User: The target is the pentraxin (PTX) domain of the Xenopus laevis pentraxin fusion protein.

Target sequence: TNKSFMFPKESDINHVKLLPEKAMSLKAFTLCMKVLLNVPENRETILFSYRTMFYDELNLWIERDGRIGLYMSGDGIIFPRMKFKSEWNHLCLTWESKYGRTEFWLNGRRSATKVYHQKNTVRSGGIVLLGQDQDSYGGDFDKTQSFVGQIKDLKMWNKVLPLRSLKSLFKGREIGNGNIFDWSSLSYSMIGNVAEV

Starting minibinder: MKENLDFDNEEERKALKKVLKKFEDAEIEGEDGKKVKVSPKAVKRKGNRYIIEVELDGNLIEFSIPAQLEPLEYLILKKIRRAILKLQ

Predicted starting complex, target first:
């Protein structure tokens, strides 16, 4: 469908809870989504929050200076600045455990490759939210970093997609369904003033 | 460290002070392997959140955390680690 989640304003309530199709016990992943940002420049903005009882297990955000931050298991890295468009942006994050190879992609362009969390895992038992960062397990939101705008076409695989597949995805071609999340079959709950548009 | 605090009870105050003291002489390693010196400078409570100001190698940074007794140390450390990433 062409529908998206609309987060109409800064809020410490509005979010979407996602239910993964497979347990988030991962040694690799590819996470992709399209976002239409409606936030001022120089504003911290959450993109994806997966938190267990213990850690921010997979947390992706836009830093105040426009750089992309990533936190996994309570430790983090930051990618060089990339320019977001004033229209829809298509982003992907890839990570694999064996070598720690971690890459962020925006609109078909790859950022730096980083070595991060080598020989580690993403652990199951957490809560996945869009729209809010989780300062506690499933809660304690800070409106000043909440997502404002629209999100669509969220997909997640428990592997690093081959480069050819990833490039095809950025060109708008069909490459198959995500096996952790796929937009076409997404299980979700909307909380607060969030709309499908 | 300055405190403009409207605490509900003394146990809360003591717990927060004890945790912040752990960071007073701390050095925390950043992504690049370099250590950043941490010095808490101020704390206040605003509603259900603590507002904390720290100095990170001479840079004044402010963040908020939920006003709860546990897990204070983890949350403060998380926010400091995120702030250190900004300096890189």
């Amino acid at each position: 469908t062409n529908k998206s989640f609309m987060f109409p304003k800064e809020s410490d309530i509005n979010h979407v809870k996602l239910l993964p199709e497979k347990a988030m016990s991962l040694k690799a992943f590819t996470l992709c989504m399209k976002v239409l940002l409606n936030v001022p420049e120089n504003r911290e903005t959450i993109l994806f929050s997966y938190r267990t009882m213990f850690y921010d297990e997979l947390n992706l955000w836009i830093e105040r200076d426009g750089r992309i931050g990533l936190y996994m298991s309570g430790d983090g890295i930051i990618f060089p600045r990339m320019k977001f468009k004033s229209e829809w942006n298509h982003l992907c994050l890839t990570w694999e455990s064996k070598y720690g190879r971690t890459e962020f992609w925006l609109n078909g362009r790859r950022s730096a490759t980083k070595v991060y969390h080598q020989k580690n895992t993403v652990r199951s038992g957490g809560i996945v939210l869009l729209g809010q960062d989780q300062d506690s397990y499933g809660g304690d939101f800070d409106k000043t970093q909440s997502f404002v705008g629209q999100i669509k076409d969220l997909k997640m695989w428990n592997k690093v997609l081959p480069l050819r597949s990833l490039k095809s995805l950025f060109k708008g071609r069909e490459i198959g369904n995500g096996n952790i999340f796929d937009w076409s079959s997404l299980s979700y709950s909307m909380i607060g003033n969030v709309a499908e548009v | 460290m300055k405190e403009n605090l409207d605490f509900d009870n003394e146990e809360e105050r003591k717990a927060l002070k004890k945790v912040l003291k752990k960071f007073e002489d701390a050095e925390i390693e950043g992504e690049d392997g370099k250590k950043v010196k941490v010095s808490p400078k101020a704390v206040k409570r605003k509603g259900n959140r603590y507002i904390i100001e720290v100095e990170l190698d001479g840079n004044l940074i402010e963040f908020s955390i939920p006003a709860q007794l546990e897990p204070l140390e983890y949350l403060i450390l998380k926010k400091i680690r995120r702030a250190i990433l900004k300096l890189q």

All structures and binding outcomes discussed here are computed predictions, not measurements.

The first round pairs Glu31Lys with Lys86Arg in the binder. What happens?

Advisor: Glu31, on strand 1, rests against target Ile77 and forms a salt bridge with target Lys114. Lys86, on helix 2, pairs with the target's Glu63, lies near its like-charged Arg64 and makes a backbone hydrogen bond to its Arg67. Together the mutations are predicted to boost binding, and this design becomes the baseline. Lys31 has no lasting contact, while Arg86 keeps the lysine's interactions and also leans on target Arg64. The broader guanidinium group may fit better there, but neither mutation can be credited alone.

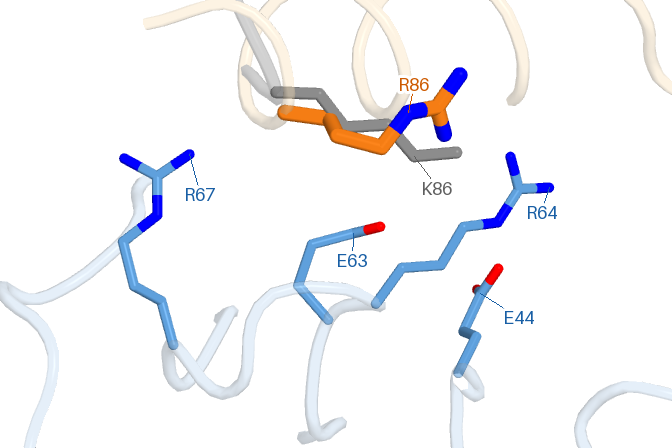
Lys86Arg, with the old side chain in gray, the new one in orange, and target Glu44, Glu63, Arg64 and Arg67 in blue. In every panel, a dashed line is a polar contact in that particular model; the text counts only contacts that most of the models share.

User: What about Arg86Asn?

Advisor: Arg86 engages target Glu63, Arg64 and Arg67. Predicted affinity falls sharply with asparagine, so arginine stays. The binder can no longer be placed reliably. A short, neutral side chain probably cannot replace the salt bridge that both lysine and arginine make to target Glu63.

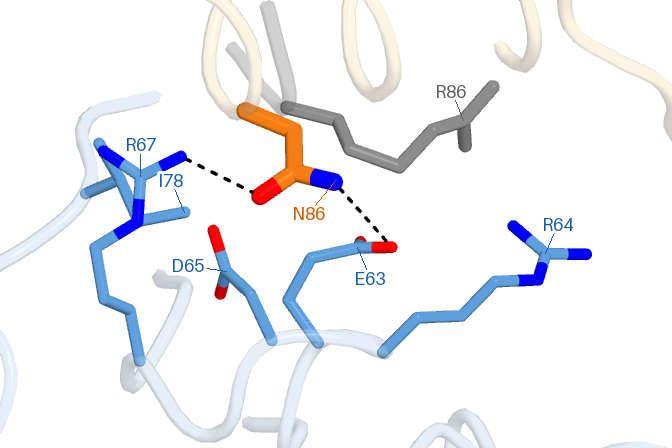
Arg86Asn with target Glu63, Arg64, Asp65, Arg67 and Ile78.

User: How does Leu85Asp fare?

Advisor: Leu85, on helix 2, lies against a target strand at Gly76, Ile77 and Ile78. The mutation is predicted to be severely damaging and is dropped. No trustworthy binding geometry emerges, plausibly because a carboxylate is costly to bury against this largely nonpolar patch.

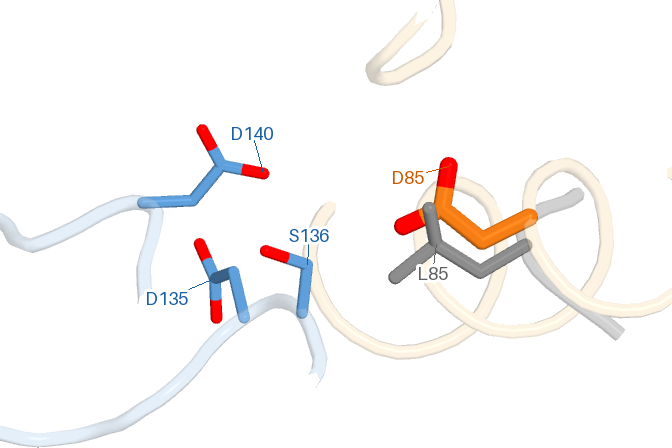
Leu85Asp, with the old binder overlaid on the new pose, beside target Asp135, Ser136 and Asp140.

User: And Tyr74Phe?

Advisor: Tyr74, also on helix 2, sits against target Tyr55 and hydrogen bonds to the side chain and backbone of target Asp56. The phenylalanine version is a far poorer predicted binder, so the baseline stands. Its position on the target is uncertain. Since only a hydroxyl is removed, the hydrogen bonds probably matter in a way the ring cannot make up for.

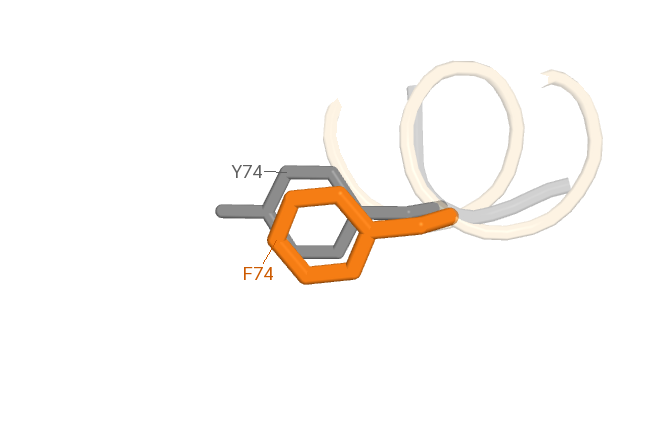
Tyr74Phe, with the old binder superimposed on the new pose.

User: What does Arg82Asn do?

Advisor: Arg82 reaches from helix 2 to form salt bridges with target Glu44 and Asp133, and touches target Trp61 and Tyr71. The mutation is predicted to be tolerated, with about the same result, and the baseline keeps arginine. Asn82 has no persistent contact, and the binder docks differently. That other arrangement may compensate for the loss, so the arginine could still matter in the original one.

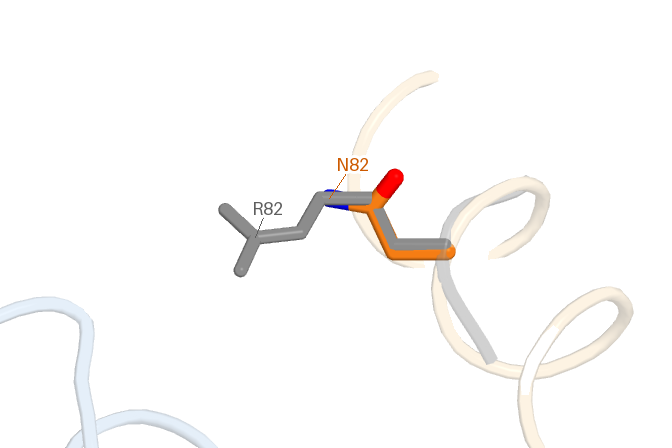
Arg82Asn, with the old binder aligned to the new pose.

User: What happens with Leu77Arg?

Advisor: Leu77 is on helix 2 but has no consistent contact with the target. The modelled interaction gets much stronger, and Arg77 joins the baseline. The arginine has no steady partner on the target either, although binder Tyr74 gains a hydrogen bond to the backbone of target Ser73. Extra positive charge may suit this acidic site, but the contacts do not explain a gain of this size.

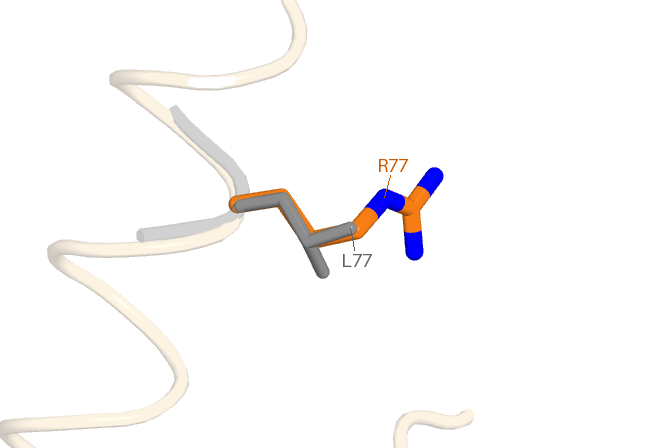
The binder's Leu77Arg mutation in close-up.

User: How about Arg81Ile?

Advisor: Arg81, on helix 2, hydrogen bonds to the backbone of target Gly74. Predicted affinity rises slightly, and Ile81 is carried forward. It settles against target Tyr71, while binder Leu85 gains contact with target Ile78 and a backbone hydrogen bond to target Arg67. In exchange, binder Arg49 stops touching target Asp142, binder Arg82 leaves target Tyr71, and the bond to target Ser73 disappears. Nonpolar contact with the aromatic ring may narrowly outweigh those losses.

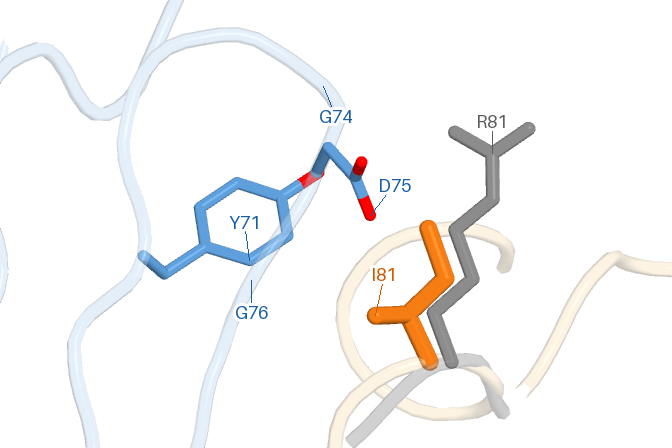
Arg81Ile with target Tyr71, Gly74, Asp75 and Gly76.

User: What comes of Lys31Arg?

Advisor: Lys31 has no stable hold on the target. Predicted binding is essentially unchanged, so lysine remains. Arg31 touches target Asp75, Ile77 and Tyr116, forms a salt bridge with that aspartate and hydrogen bonds to the backbone of target Val115. Elsewhere, binder Arg49 and Tyr74 regain target Asp142 and Ser73, respectively, while binder Leu85 loses its gains from the previous round. These shifts may cancel out: added contacts need not improve a design.

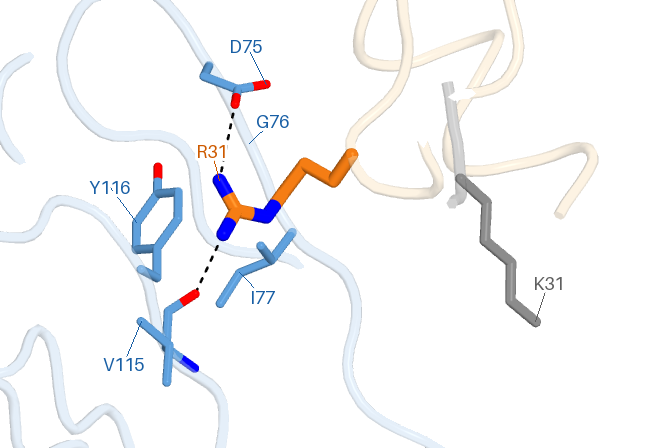
Lys31Arg, with the old binder overlaid on the new pose, among target Asp75, Ile77, Val115 and Tyr116.

User: And Lys78Met?

Advisor: Lys78, on helix 2, lies against target Asp56 and Tyr71 and forms salt bridges with target Asp56 and Asp133. Methionine is predicted to diminish binding greatly and is not kept. The complex has no dependable arrangement. Methionine is similar in length but uncharged, which suggests that the positive charge between the aspartates is what counts.

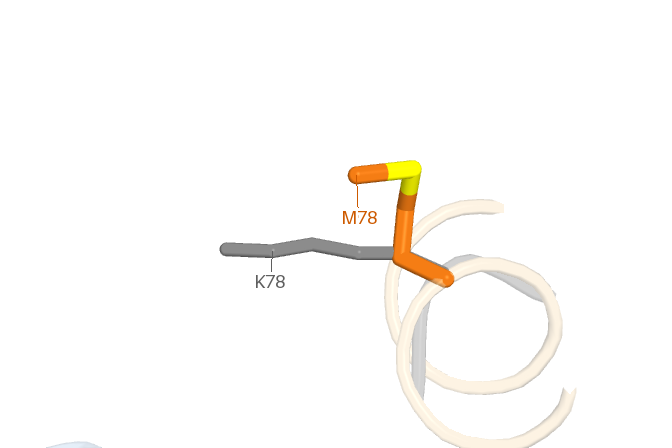
Lys78Met, with the old binder superimposed on the new pose.

User: What if Tyr74Phe is combined with Ile81Arg?

Advisor: Tyr74 contacts target Tyr55 and hydrogen bonds to target Asp56, while Ile81 touches target Tyr71. The modelled interaction gets far weaker, leaving the baseline as it is. The docking is too uncertain to read new contacts from. The missing hydroxyl is the likelier cause, since Tyr74Phe alone is predicted to be very damaging, whereas arginine and isoleucine at 81 fare only slightly differently.

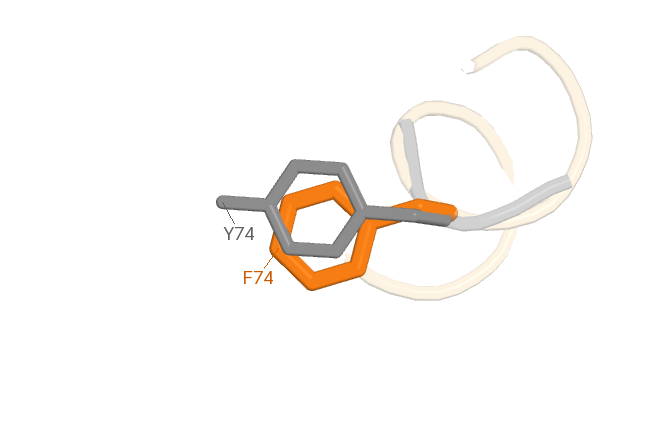
The Tyr74Phe mutation of this pair, with the old binder aligned to the new pose.

User: And Arg49Ser together with Tyr74Phe?

Advisor: Arg49, on strand 3, forms a salt bridge with target Asp135 and hydrogen bonds to the backbone of target Phe141. Tyr74 holds target Tyr55 and Asp56. This pair makes a much poorer predicted binder and is discarded. No convincing placement is found. Losing the hydroxyl could account for that, so the effect of Ser49 itself remains unknown.

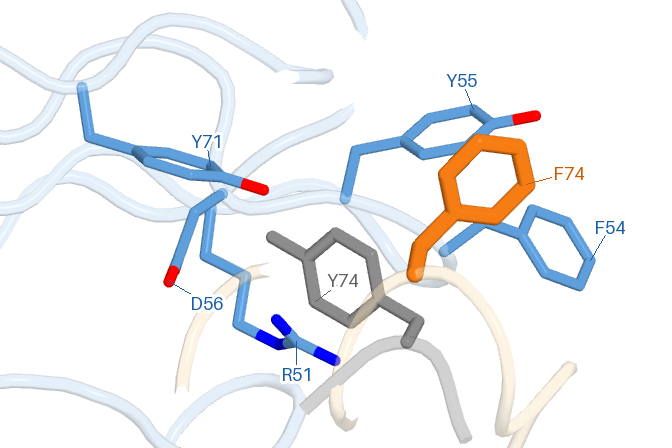
Tyr74Phe with target Arg51, Phe54, Tyr55, Asp56 and Tyr71.

User: What do Lys78Tyr and Arg82Tyr do together?

Advisor: Lys78 bridges target Asp56 and Asp133 beside target Tyr71, and Arg82 bridges target Glu44 and Asp133 beside target Trp61. Predicted affinity falls steeply, and neither tyrosine is adopted. The binder's location becomes unclear. Bulky neutral rings probably suit this acidic cluster poorly, consistent with Lys78Met, though the two mutations' effects cannot be separated.

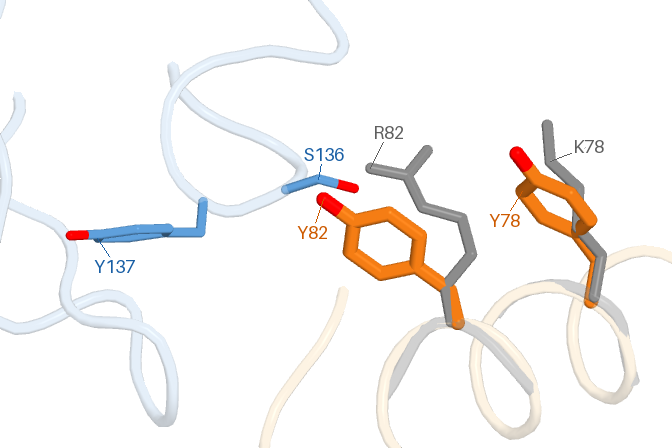
Lys78Tyr and Arg82Tyr, with the old binder overlaid on the new pose, near target Ser136 and Tyr137.

User: How does Lys79Arg with Ile81Met turn out?

Advisor: Lys79, on helix 2, forms a salt bridge with target Asp135, and Ile81 rests on target Tyr71. The combination is predicted to be highly damaging, so the baseline holds. Arg79 pairs with target Asp135 and Asp142, and Met81 still touches target Tyr71. Binder Arg49 also gains a salt bridge to target Asp142, but binder Ser64 loses its hydrogen bond to that residue. Binder Leu85 loses its backbone bond to target Arg67, and binder Lys31 approaches the like-charged target Lys114. Those costs may contribute, but the contacts do not clearly explain so large a drop or single out either mutation.

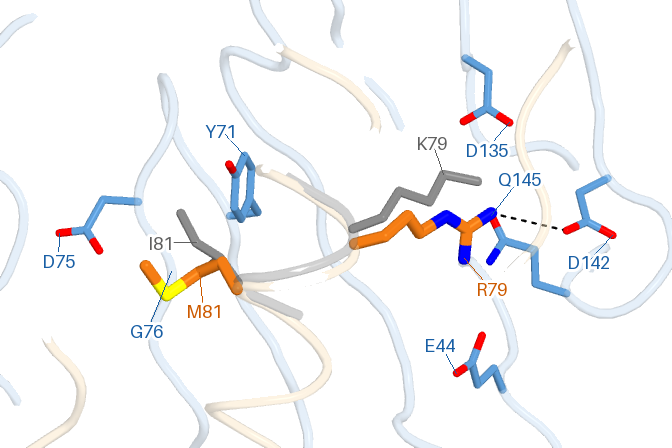
Lys79Arg and Ile81Met with target residues including Tyr71, Asp135 and Asp142.

User: What about Ile65His?

Advisor: Ile65, on strand 4, only grazes target Asp135. Histidine is predicted to diminish binding severely, and isoleucine stays. No well-defined complex results. So faint a contact does not explain this; perhaps the polar ring disturbs the binder's own packing, or its neighbours Ser64 and Pro66, which both meet the target.

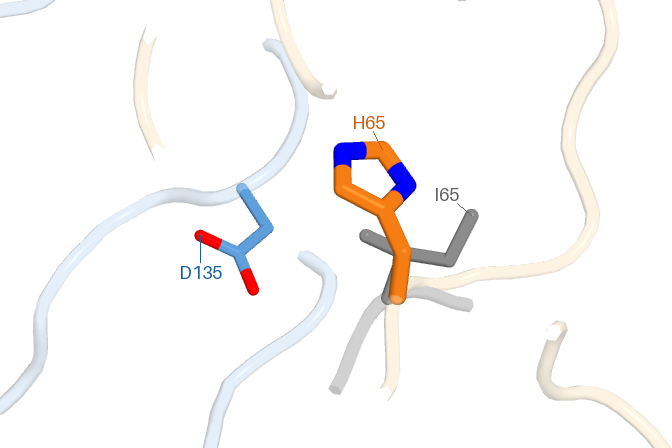
Ile65His with target Asp135.

User: Which design is best overall, and what does this target want from a binder?

Advisor: The best carries Glu31Lys, Leu77Arg, Arg81Ile and Lys86Arg. It is a far better predicted binder than the starting design, and its interface is modelled with confidence.

Final sequence: MKENLDFDNEEERKALKKVLKKFEDAEIEGKDGKKVKVSPKAVKRKGNRYIIEVELDGNLIEFSIPAQLEPLEYLIRKKIIRAILRLQ

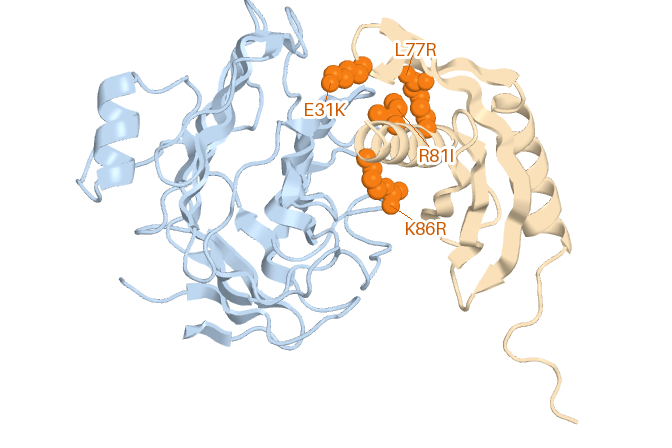
The whole final complex, with the target in pale blue, the binder in pale orange and the side chains that differ from the start as orange spheres.

The predictions favor a positively charged helix facing the target's acidic residues. On the binder, that means Lys78 for target Asp56 and Asp133, and a long basic residue at 86 for target Glu63. Binder Arg82 pairs with target Glu44 and Asp133, although asparagine is tolerated in another pose. Arginine is also strongly favored over leucine at binder position 77, despite lacking a direct partner.

Alongside these charges, the preferred binder has tyrosine at 74 to hydrogen bond with target Asp56, a nonpolar side chain such as leucine at 85 against target Trp61 and Gly76 to Ile78, and, by a small margin, isoleucine at 81 against target Tyr71. Binder Arg49, Ser64, Pro66, Leu75 and Lys79 meet the target loop from Asp135 to Asp142, though none is tested alone.

The predictions argue against removing the hydroxyl at binder position 74, neutralizing 78 or 86, placing aspartate at 85 or histidine at 65, and combining Arg79 with Met81.